# Side-chain edits in a minibinder against an IS200/IS605 family transposase

The target was a bacterial transposase of the IS200/IS605 family.

Target sequence: MNSHIQVYLHLVWGTWNRDEIILPSFERELWGELRNLVEKQGCRLLALGGTGNHVHLLVQFNATQTIADFVQILKGGSSIWVNEKVRPNLFFKWQGAYGAFSVGHREVPEIIGYIKKQKQHHANGTTTVGYETTNN

Starting binder sequence: EPPPLDSVLEEVRYRGFTIELHDGNVIVRLPDGGAVEIVDFDDADLSDEERLEAAKDILDMTPDFLRARARRR

Folding the sequences together gives this model.
């Protein structure tokens, strides 16, 4: 086994113009693709959640690449995937910015809880529902 | 480490954070001198004003505990 640098990043970004385009009909598939993109870059996804207009990830980040490159693959890859494979008529687009916040090891459980509650805190009578935030 | 202060074009206080506008970047700092949070723009020809507004939008999506951490620390 290799030693891992334990850098935890809370990532957040929204859809272009905060449009409600992360539809329940493909949200689970989008989360799965984001997980795949995180893991393909050698990082570990600890939590993922969001609403129809934004997403939160908690990632154990491997410091062998820049955060900007890492996020560019997540946002660019998932946008292409939705537009080409899932909903080509939706014109899915992320905003051009993201937030990346360092997280101390002791704060990890609190942030996981926050991410898991995104739909509960932002539910307004739409079709949004809670989603699993961790898988083995 | 945070970027050098000599590259800061503008500072804005927002919700207990300090947003620093750098040439081509936006940096968010906690008031207690803690972690440096980076809001990076990856593909947009945004003006500095648009970048500041995007940073505020992202901070509005951040957890309240980061704001509490900033106030308490």
């Amino acid at each position: 086994m290799n030693s891992h640098i334990q850098v935890y990043l809370h990532l957040v970004w929204g859809t272009w113009n905060r449009d409600e385009i992360i539809l329940p009909s493909f949200e689970r598939e989008l989360w799965g693709e984001l997980r795949n993109l995180v893991e393909k870059q050698g990082c570990r996804l600890l939590a993922l959640g969001g609403t129809g207009n934004h997403v939160h990830l908690l990632v154990q980040f491997n410091a062998t690449q820049t955060i900007a490159d890492f996020v560019q693959i997540l946002k660019g890859g998932s946008s292409i995937w939705v537009n080409e494979k899932v909903r080509p008529n939706l014109f899915f687009k992320w905003q051009g910015a993201y937030g990346a916040f360092s997280v101390g090891h002791r704060e990890v459980p609190e942030i996981i809880g926050y991410i898991k509650k995104q739909k509960q805190h932002h539910a307004n009578g739409t079709t949004t529902v809670g989603y699993e935030t961790t898988n083995n | 480490e945070p970027p050098p202060l000599d590259s800061v074009l503008e500072e804005v206080r927002y919700r207990g954070f300090t947003i620093e506008l750098h040439d081509g970047n936006v940096i968010v700092r906690l008031p207690d001198g803690g972690a440096v949070e980076i809001v990076d723009f990856d593909d947009a020809d945004l003006s500095d004003e648009e970048r500041l507004e995007a940073a505020k939008d992202i901070l509005d999506m951040t957890p309240d505990f980061l704001r509490a951490r900033a106030r308490r620390r």

All structures and binding effects described here were computed, and none was measured.

## E37L+D42R+I58Q

In the starting binder, which served as the first lead, Glu37 grazed the target's Ala100, Asp42 formed a salt bridge with its Lys75, and Ile58 rested against its Val12 and Tyr98. The interface after E37L+D42R+I58Q was predicted to be far less stable. No reliable pose emerged. Placing a positive charge beside Lys75 and a polar amide on a hydrophobic patch may both have contributed.

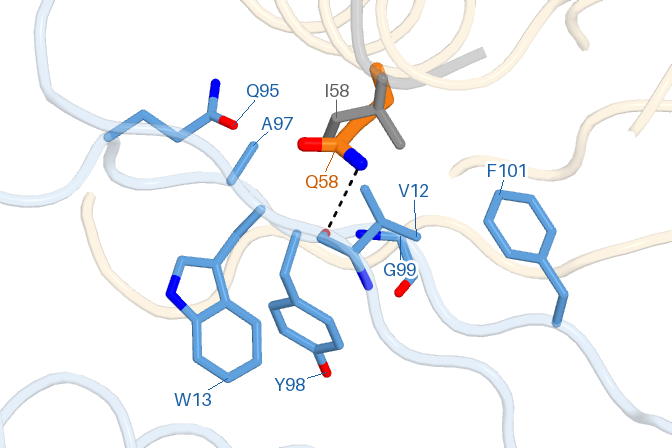
The binder's I58Q edit, with the old side chain gray, the new one orange, and target residues including Val12, Tyr98 and Phe101 blue. In every panel, a dashed line is a polar contact in that particular model; only those that persist from model to model count as bonds in the text.

## D40E+D43Y+L59M

The binder's Asp40 skimmed the target's Gly96 and Ala97, Asp43 had no consistent partner, and Leu59 lay against the target's Phe101. The D40E+D43Y+L59M variant was expected to bind on par with the current lead, which was retained. Glu40 made a backbone hydrogen bond to the target's Tyr98 and Tyr43 reached its Trp16 and Gly96, but Met59 lost Phe101. Gains and losses may have cancelled.

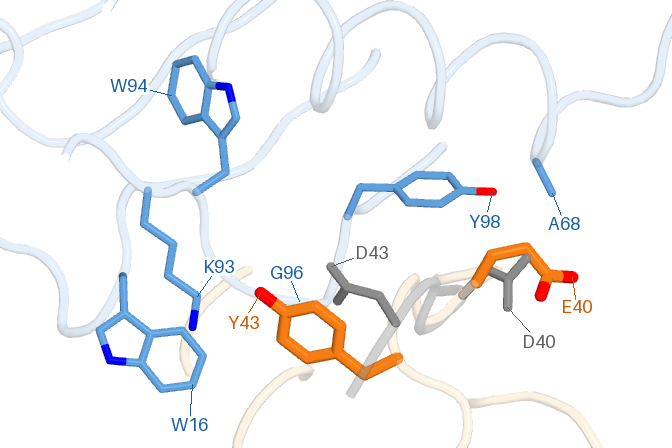
D40E+D43Y with target residues including Trp16, Gly96 and Tyr98.

## I58D+R69A

The binder's helical Ile58 covered the target's Val12 and Tyr98, while Arg69 only brushed its Ser102 and Glu107. I58D+R69A was predicted to reduce affinity sharply relative to the current lead. The complex could not be modelled with confidence. Burying a carboxylate against nonpolar groups is costly, making I58D the likelier cause.

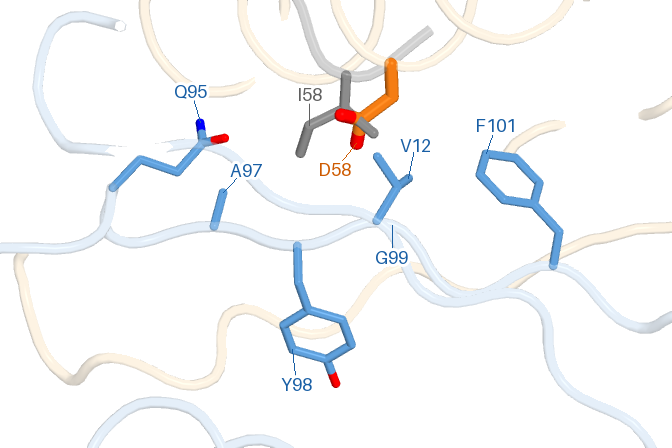
I58D overlaid on the earlier design's pose, near the target's Val12, Tyr98 and Phe101.

## E37D+I58P+L59Y

These edits replaced the binder's Glu37, marginally near the target's Ala100, and its Ile58 and Leu59, which together met the target's Val12, Tyr98 and Phe101. Computed binding after E37D+I58P+L59Y was far worse than that of the current lead. No dependable placement was found. Proline may have distorted the helix, and tyrosine may have crowded the interface.

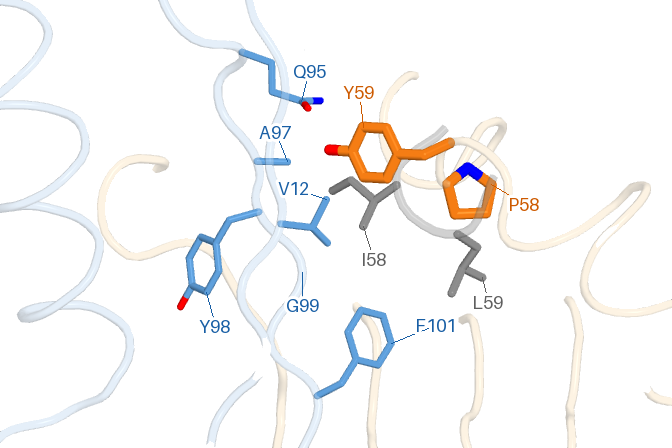
I58P+L59Y overlaid on the earlier design's pose, near the target's Val12, Tyr98 and Phe101.

## F41H+T62I

The binder's Phe41, on a strand, lightly touched the target's Gly96, and Thr62, in a loop, leaned on its Phe101. F41H+T62I pushed predicted binding downward. The pose was uncertain, so contacts could not explain the decline.

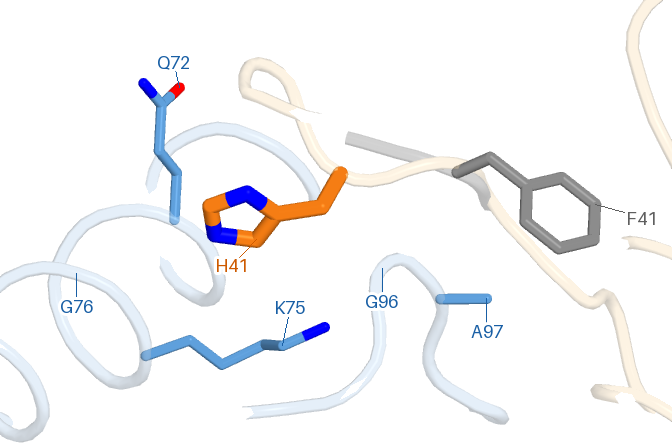
F41H with target residues including Lys75, Gly96 and Ala97.

## E37M

Glu37, on the binder's strand, made only a glancing contact with the target's Ala100. The modelled interface after E37M was more stable, and this variant became the current lead. Met37 settled against the target's Gly99 and Phe101, and the binder's Ile58, Met61 and Phe65 each gained a contact. A flexible, nonpolar side chain probably suited this hydrophobic strand surface better than a charged one.

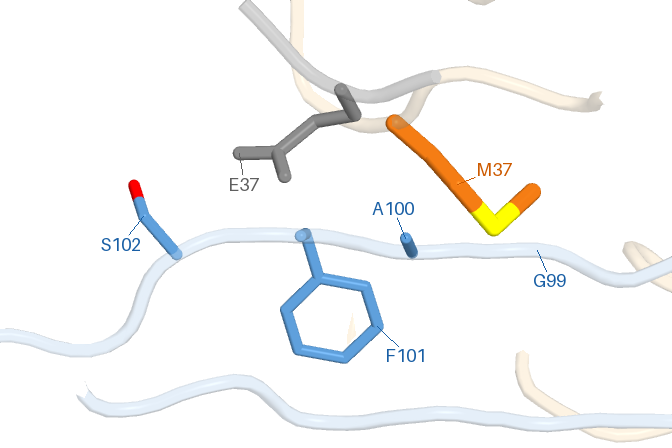
E37M beside the target's Gly99, Ala100 and Phe101.

## D40G+F65H

In the current lead, Asp40 held the target's Tyr98 through hydrogen bonds and packing, while the binder's Phe65 lay among the target's His10, Phe101, Ile111 and Tyr114. The D40G+F65H variant was expected to bind more strongly and was carried forward. Gly40 kept only the backbone hydrogen bond, and His65 kept every partner except His10. The contacts did not explain the gain, although they suggested that the Asp40 side chain was dispensable.

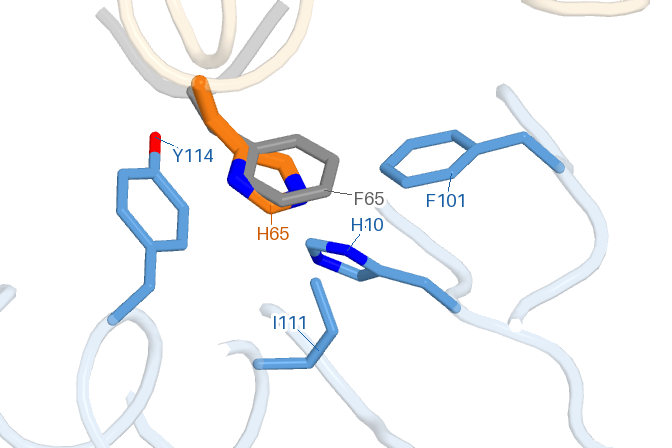
F65H among the target's His10, Phe101, Ile111 and Tyr114.

## F41K+D42R+M61G

The binder's Phe41 abutted the target's Ala97, and Asp42 engaged its Lys75 and Gly96. Met61 sat against the target's Val12, Trp13, Gly14 and His54. F41K+D42R+M61G was predicted to lower affinity greatly compared with the current lead. No credible complex formed. Two added positive charges near Lys75 could have been repulsive, while glycine would have emptied the site filled by Met61.

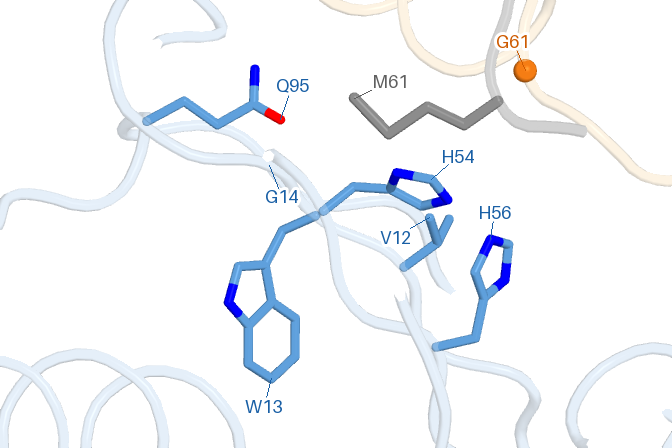
M61G with target residues including Val12, Trp13, Gly14 and His54.

## M61T+L66M

The binder's Met61 spanned the target's Val12 through Gly14 and His54, and Leu66 touched its Phe101. Predicted binding after M61T+L66M was worse than that of the current lead. Met66 retained Phe101, but Thr61 met only the target's Arg18 and His54, and the binder's Thr62 lost the target's Val12. Short, branched threonine possibly filled this site poorly, though its effect was not isolated.

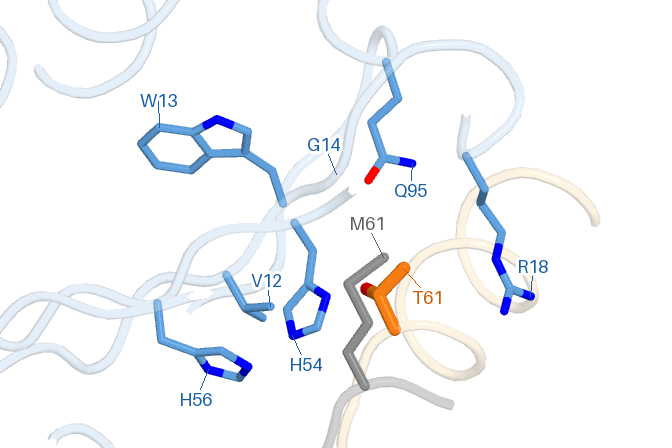
M61T with target residues including Val12, Arg18 and His54.

## I38V+F41G+D60Y

The binder's Ile38 shared a backbone hydrogen bond with the target's Ala100, Phe41 contacted its Ala97, and Asp60 paired with its Arg18. I38V+F41G+D60Y drove computed binding steeply downward. Val38 preserved the backbone bond, but Gly41 scarcely reached the target, and Tyr60 merely lay against Arg18. Losing the aromatic support of the strand, the salt bridge, or both was plausibly responsible.

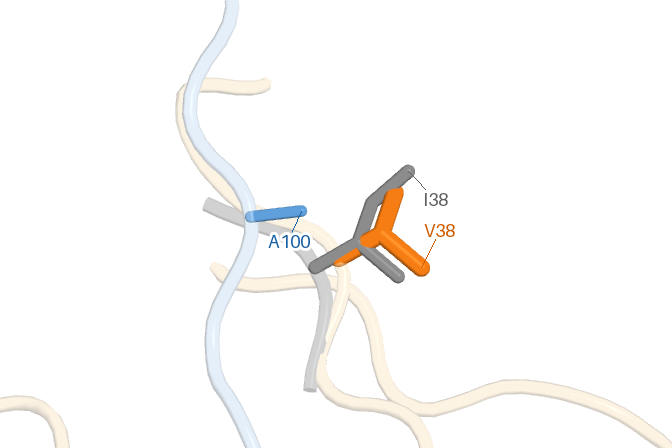
I38V beside the target's Ala100.

## V39E+G40N

The binder's Val39 lay at the fringe of the target's Ala97 and Tyr98, and Gly40 bonded to the Tyr98 backbone. The interface after V39E+G40N was predicted to be much less stable than that of the current lead. No trustworthy pose was obtained. Because position 40 had accommodated aspartate and glutamate, a charge at position 39, near the aromatic ring, seemed the likelier problem.

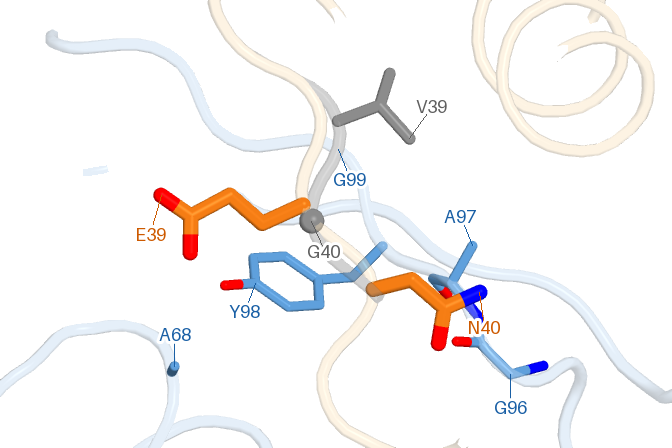
V39E+G40N overlaid on the earlier design's pose, near the target's Ala97 and Tyr98.

## D60E

Asp60, in the binder's helix, formed a salt bridge with the target's Arg18. The D60E variant was expected to bind about as well as the current lead, which stayed in place. Glu60 hardly contacted Arg18, while the binder's Asp57 gained a hydrogen bond to the target's Gln95. The bridge therefore appeared to be modest in value or easily compensated.

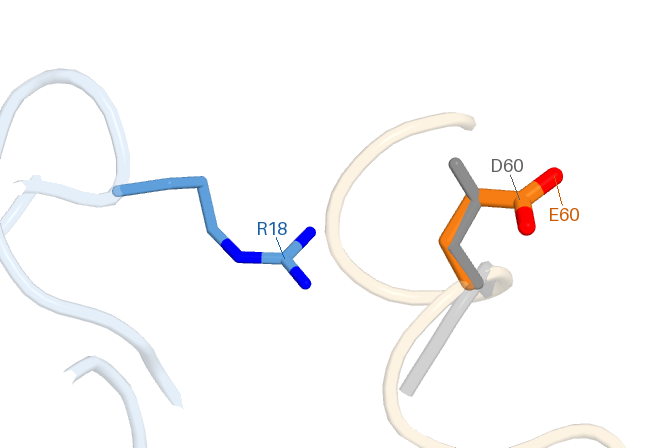
D60E beside the target's Arg18.

## H65R+L66P+A68M

In the binder's loop, His65 met the target's Phe101, Ile111 and Tyr114, Leu66 met its Phe101, and Ala68 had no lasting contact. H65R+L66P+A68M was predicted to enhance affinity and became the current lead.

Arg65 hydrogen-bonded to the target's His10 while remaining against Phe101 and Tyr114. Pro66 lay along the target's helix at Glu110, Ile111 and Tyr114, and Met68 reached Phe101. The backbones of the binder's Thr62 and Pro63 also bonded to Tyr114, although its Arg69 lost a salt bridge to the target's Glu107. Together, the edits probably seated the loop more fully across the target's strand and helix.

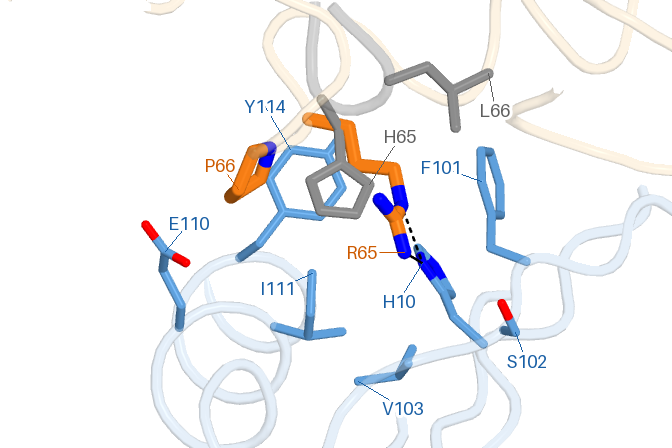
H65R+L66P with target residues including His10, Phe101, Ile111 and Tyr114.

## M37R+D64F

The binder's Met37 covered the target's Gly99 and Phe101, whereas Asp64 just grazed its Tyr114. Modelled binding after M37R+D64F was far worse than that of the current lead. The pose shifted, with Phe64 meeting Phe101 as Arg37 largely withdrew, and backbone hydrogen bonds to the target's Ala100 and Tyr114 disappeared. Either a charge at position 37 or a ring competing for Phe101 could have dislodged the binder.

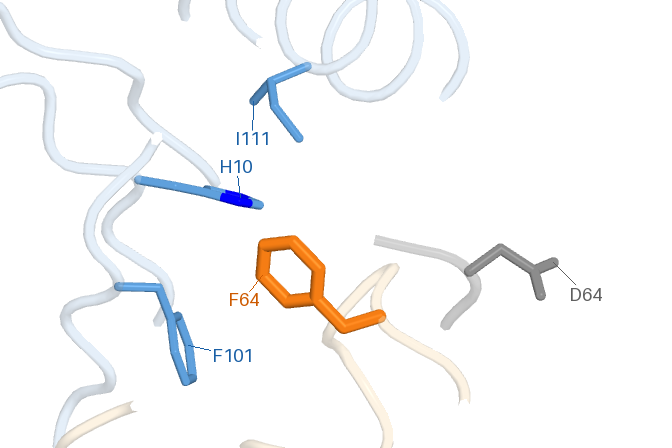
D64F with the target's His10, Phe101 and Ile111, the old binder overlaid on the new pose.

## D57W+M61R

The binder's Asp57 was paired with the target's Arg18, and Met61 touched its Val12 through Gly14, Arg18 and His54. D57W+M61R left predicted binding essentially unchanged and was not adopted. In a shifted pose, Arg61 kept only His54 of those partners, but Trp57 spread over the target's Gly14, Arg18, Asn53, His54 and Gln95. The binder's Glu53 took over the salt bridge. The broad indole ring may have offset the lost methionine packing.

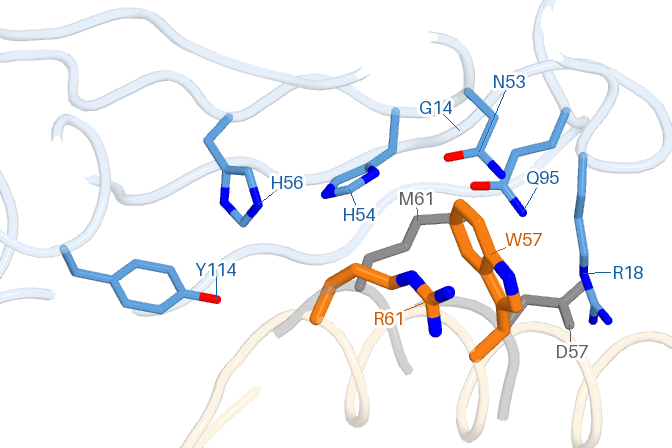
D57W+M61R with target residues including Gly14, Arg18, His54 and Gln95.

## I58F+D64L

The binder's Ile58 fitted against the target's Val12 and Ala97 through Gly99, while Asp64 stayed peripheral, near its Tyr114. The interface after I58F+D64L was computed to be far less stable than that of the current lead. The binder moved, Leu64 turned to the target's Phe101, and the binder's Met61 lost the target's Val12, Gly14 and His54. Phe58 kept most of its site's contacts, but its bulk may have lifted the helix. Alternatively, a hydrophobic residue at position 64 may again have redirected the loop.

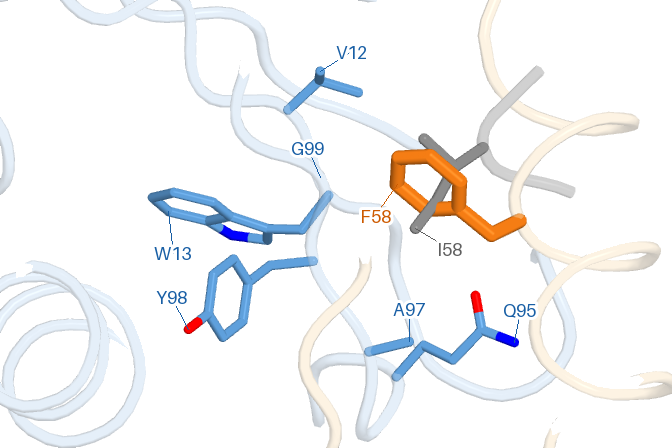
I58F with target residues including Val12, Tyr98 and Gly99.

## The final design and the target's preferences

The best design overall combined E37M+D40G+F65R+L66P+A68M. It had a confidently modelled interface and was predicted to bind far better than the starting binder.

Final binder sequence: EPPPLDSVLEEVRYRGFTIELHDGNVIVRLPDGGAVMIVGFDDADLSDEERLEAAKDILDMTPDRPRMRARRR

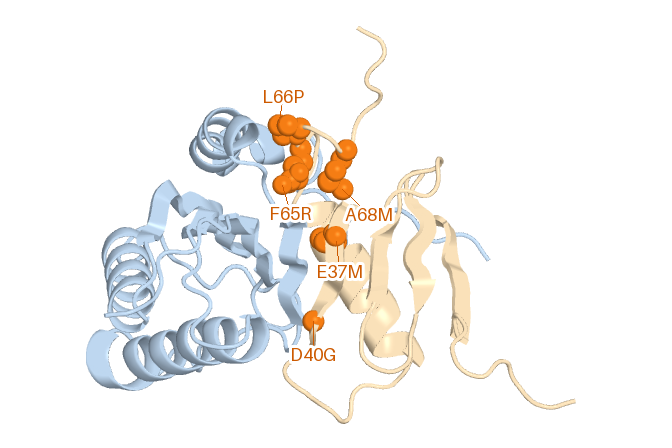
The whole final complex, with the target pale blue, the binder pale orange, and side chains that differ from the start as orange spheres.

The predictions favored a binder strand paired with the target's Gly96, Tyr98 and Ala100 through the backbones of Asp42, Gly40 and Ile38. Along that strand, they favored methionine at position 37, the only edit shown to help in isolation, with phenylalanine retained at 41 and an acid at 42 facing the target's Lys75.

In the binder's helix, the preferred residues were Ile58 and Met61, covering the hydrophobic surface around the target's Val12. Every variant that replaced Ile58 fared far worse, although each carried other edits, and replacing Met61 was tolerated only alongside Trp57. The salt bridges from positions 57 and 60 to the target's Arg18 appeared replaceable. In the binder's loop, Arg65, Pro66 and Met68 were favored as a group, presenting a hydrogen-bond donor to the target's His10 and nonpolar surface to its Phe101, Ile111 and Tyr114.

On the evidence of combined edits, the predictions disfavored charges at binder positions 37 and 39, arginine at 42, loss of Phe41, small residues at 61 and large hydrophobic residues at 64.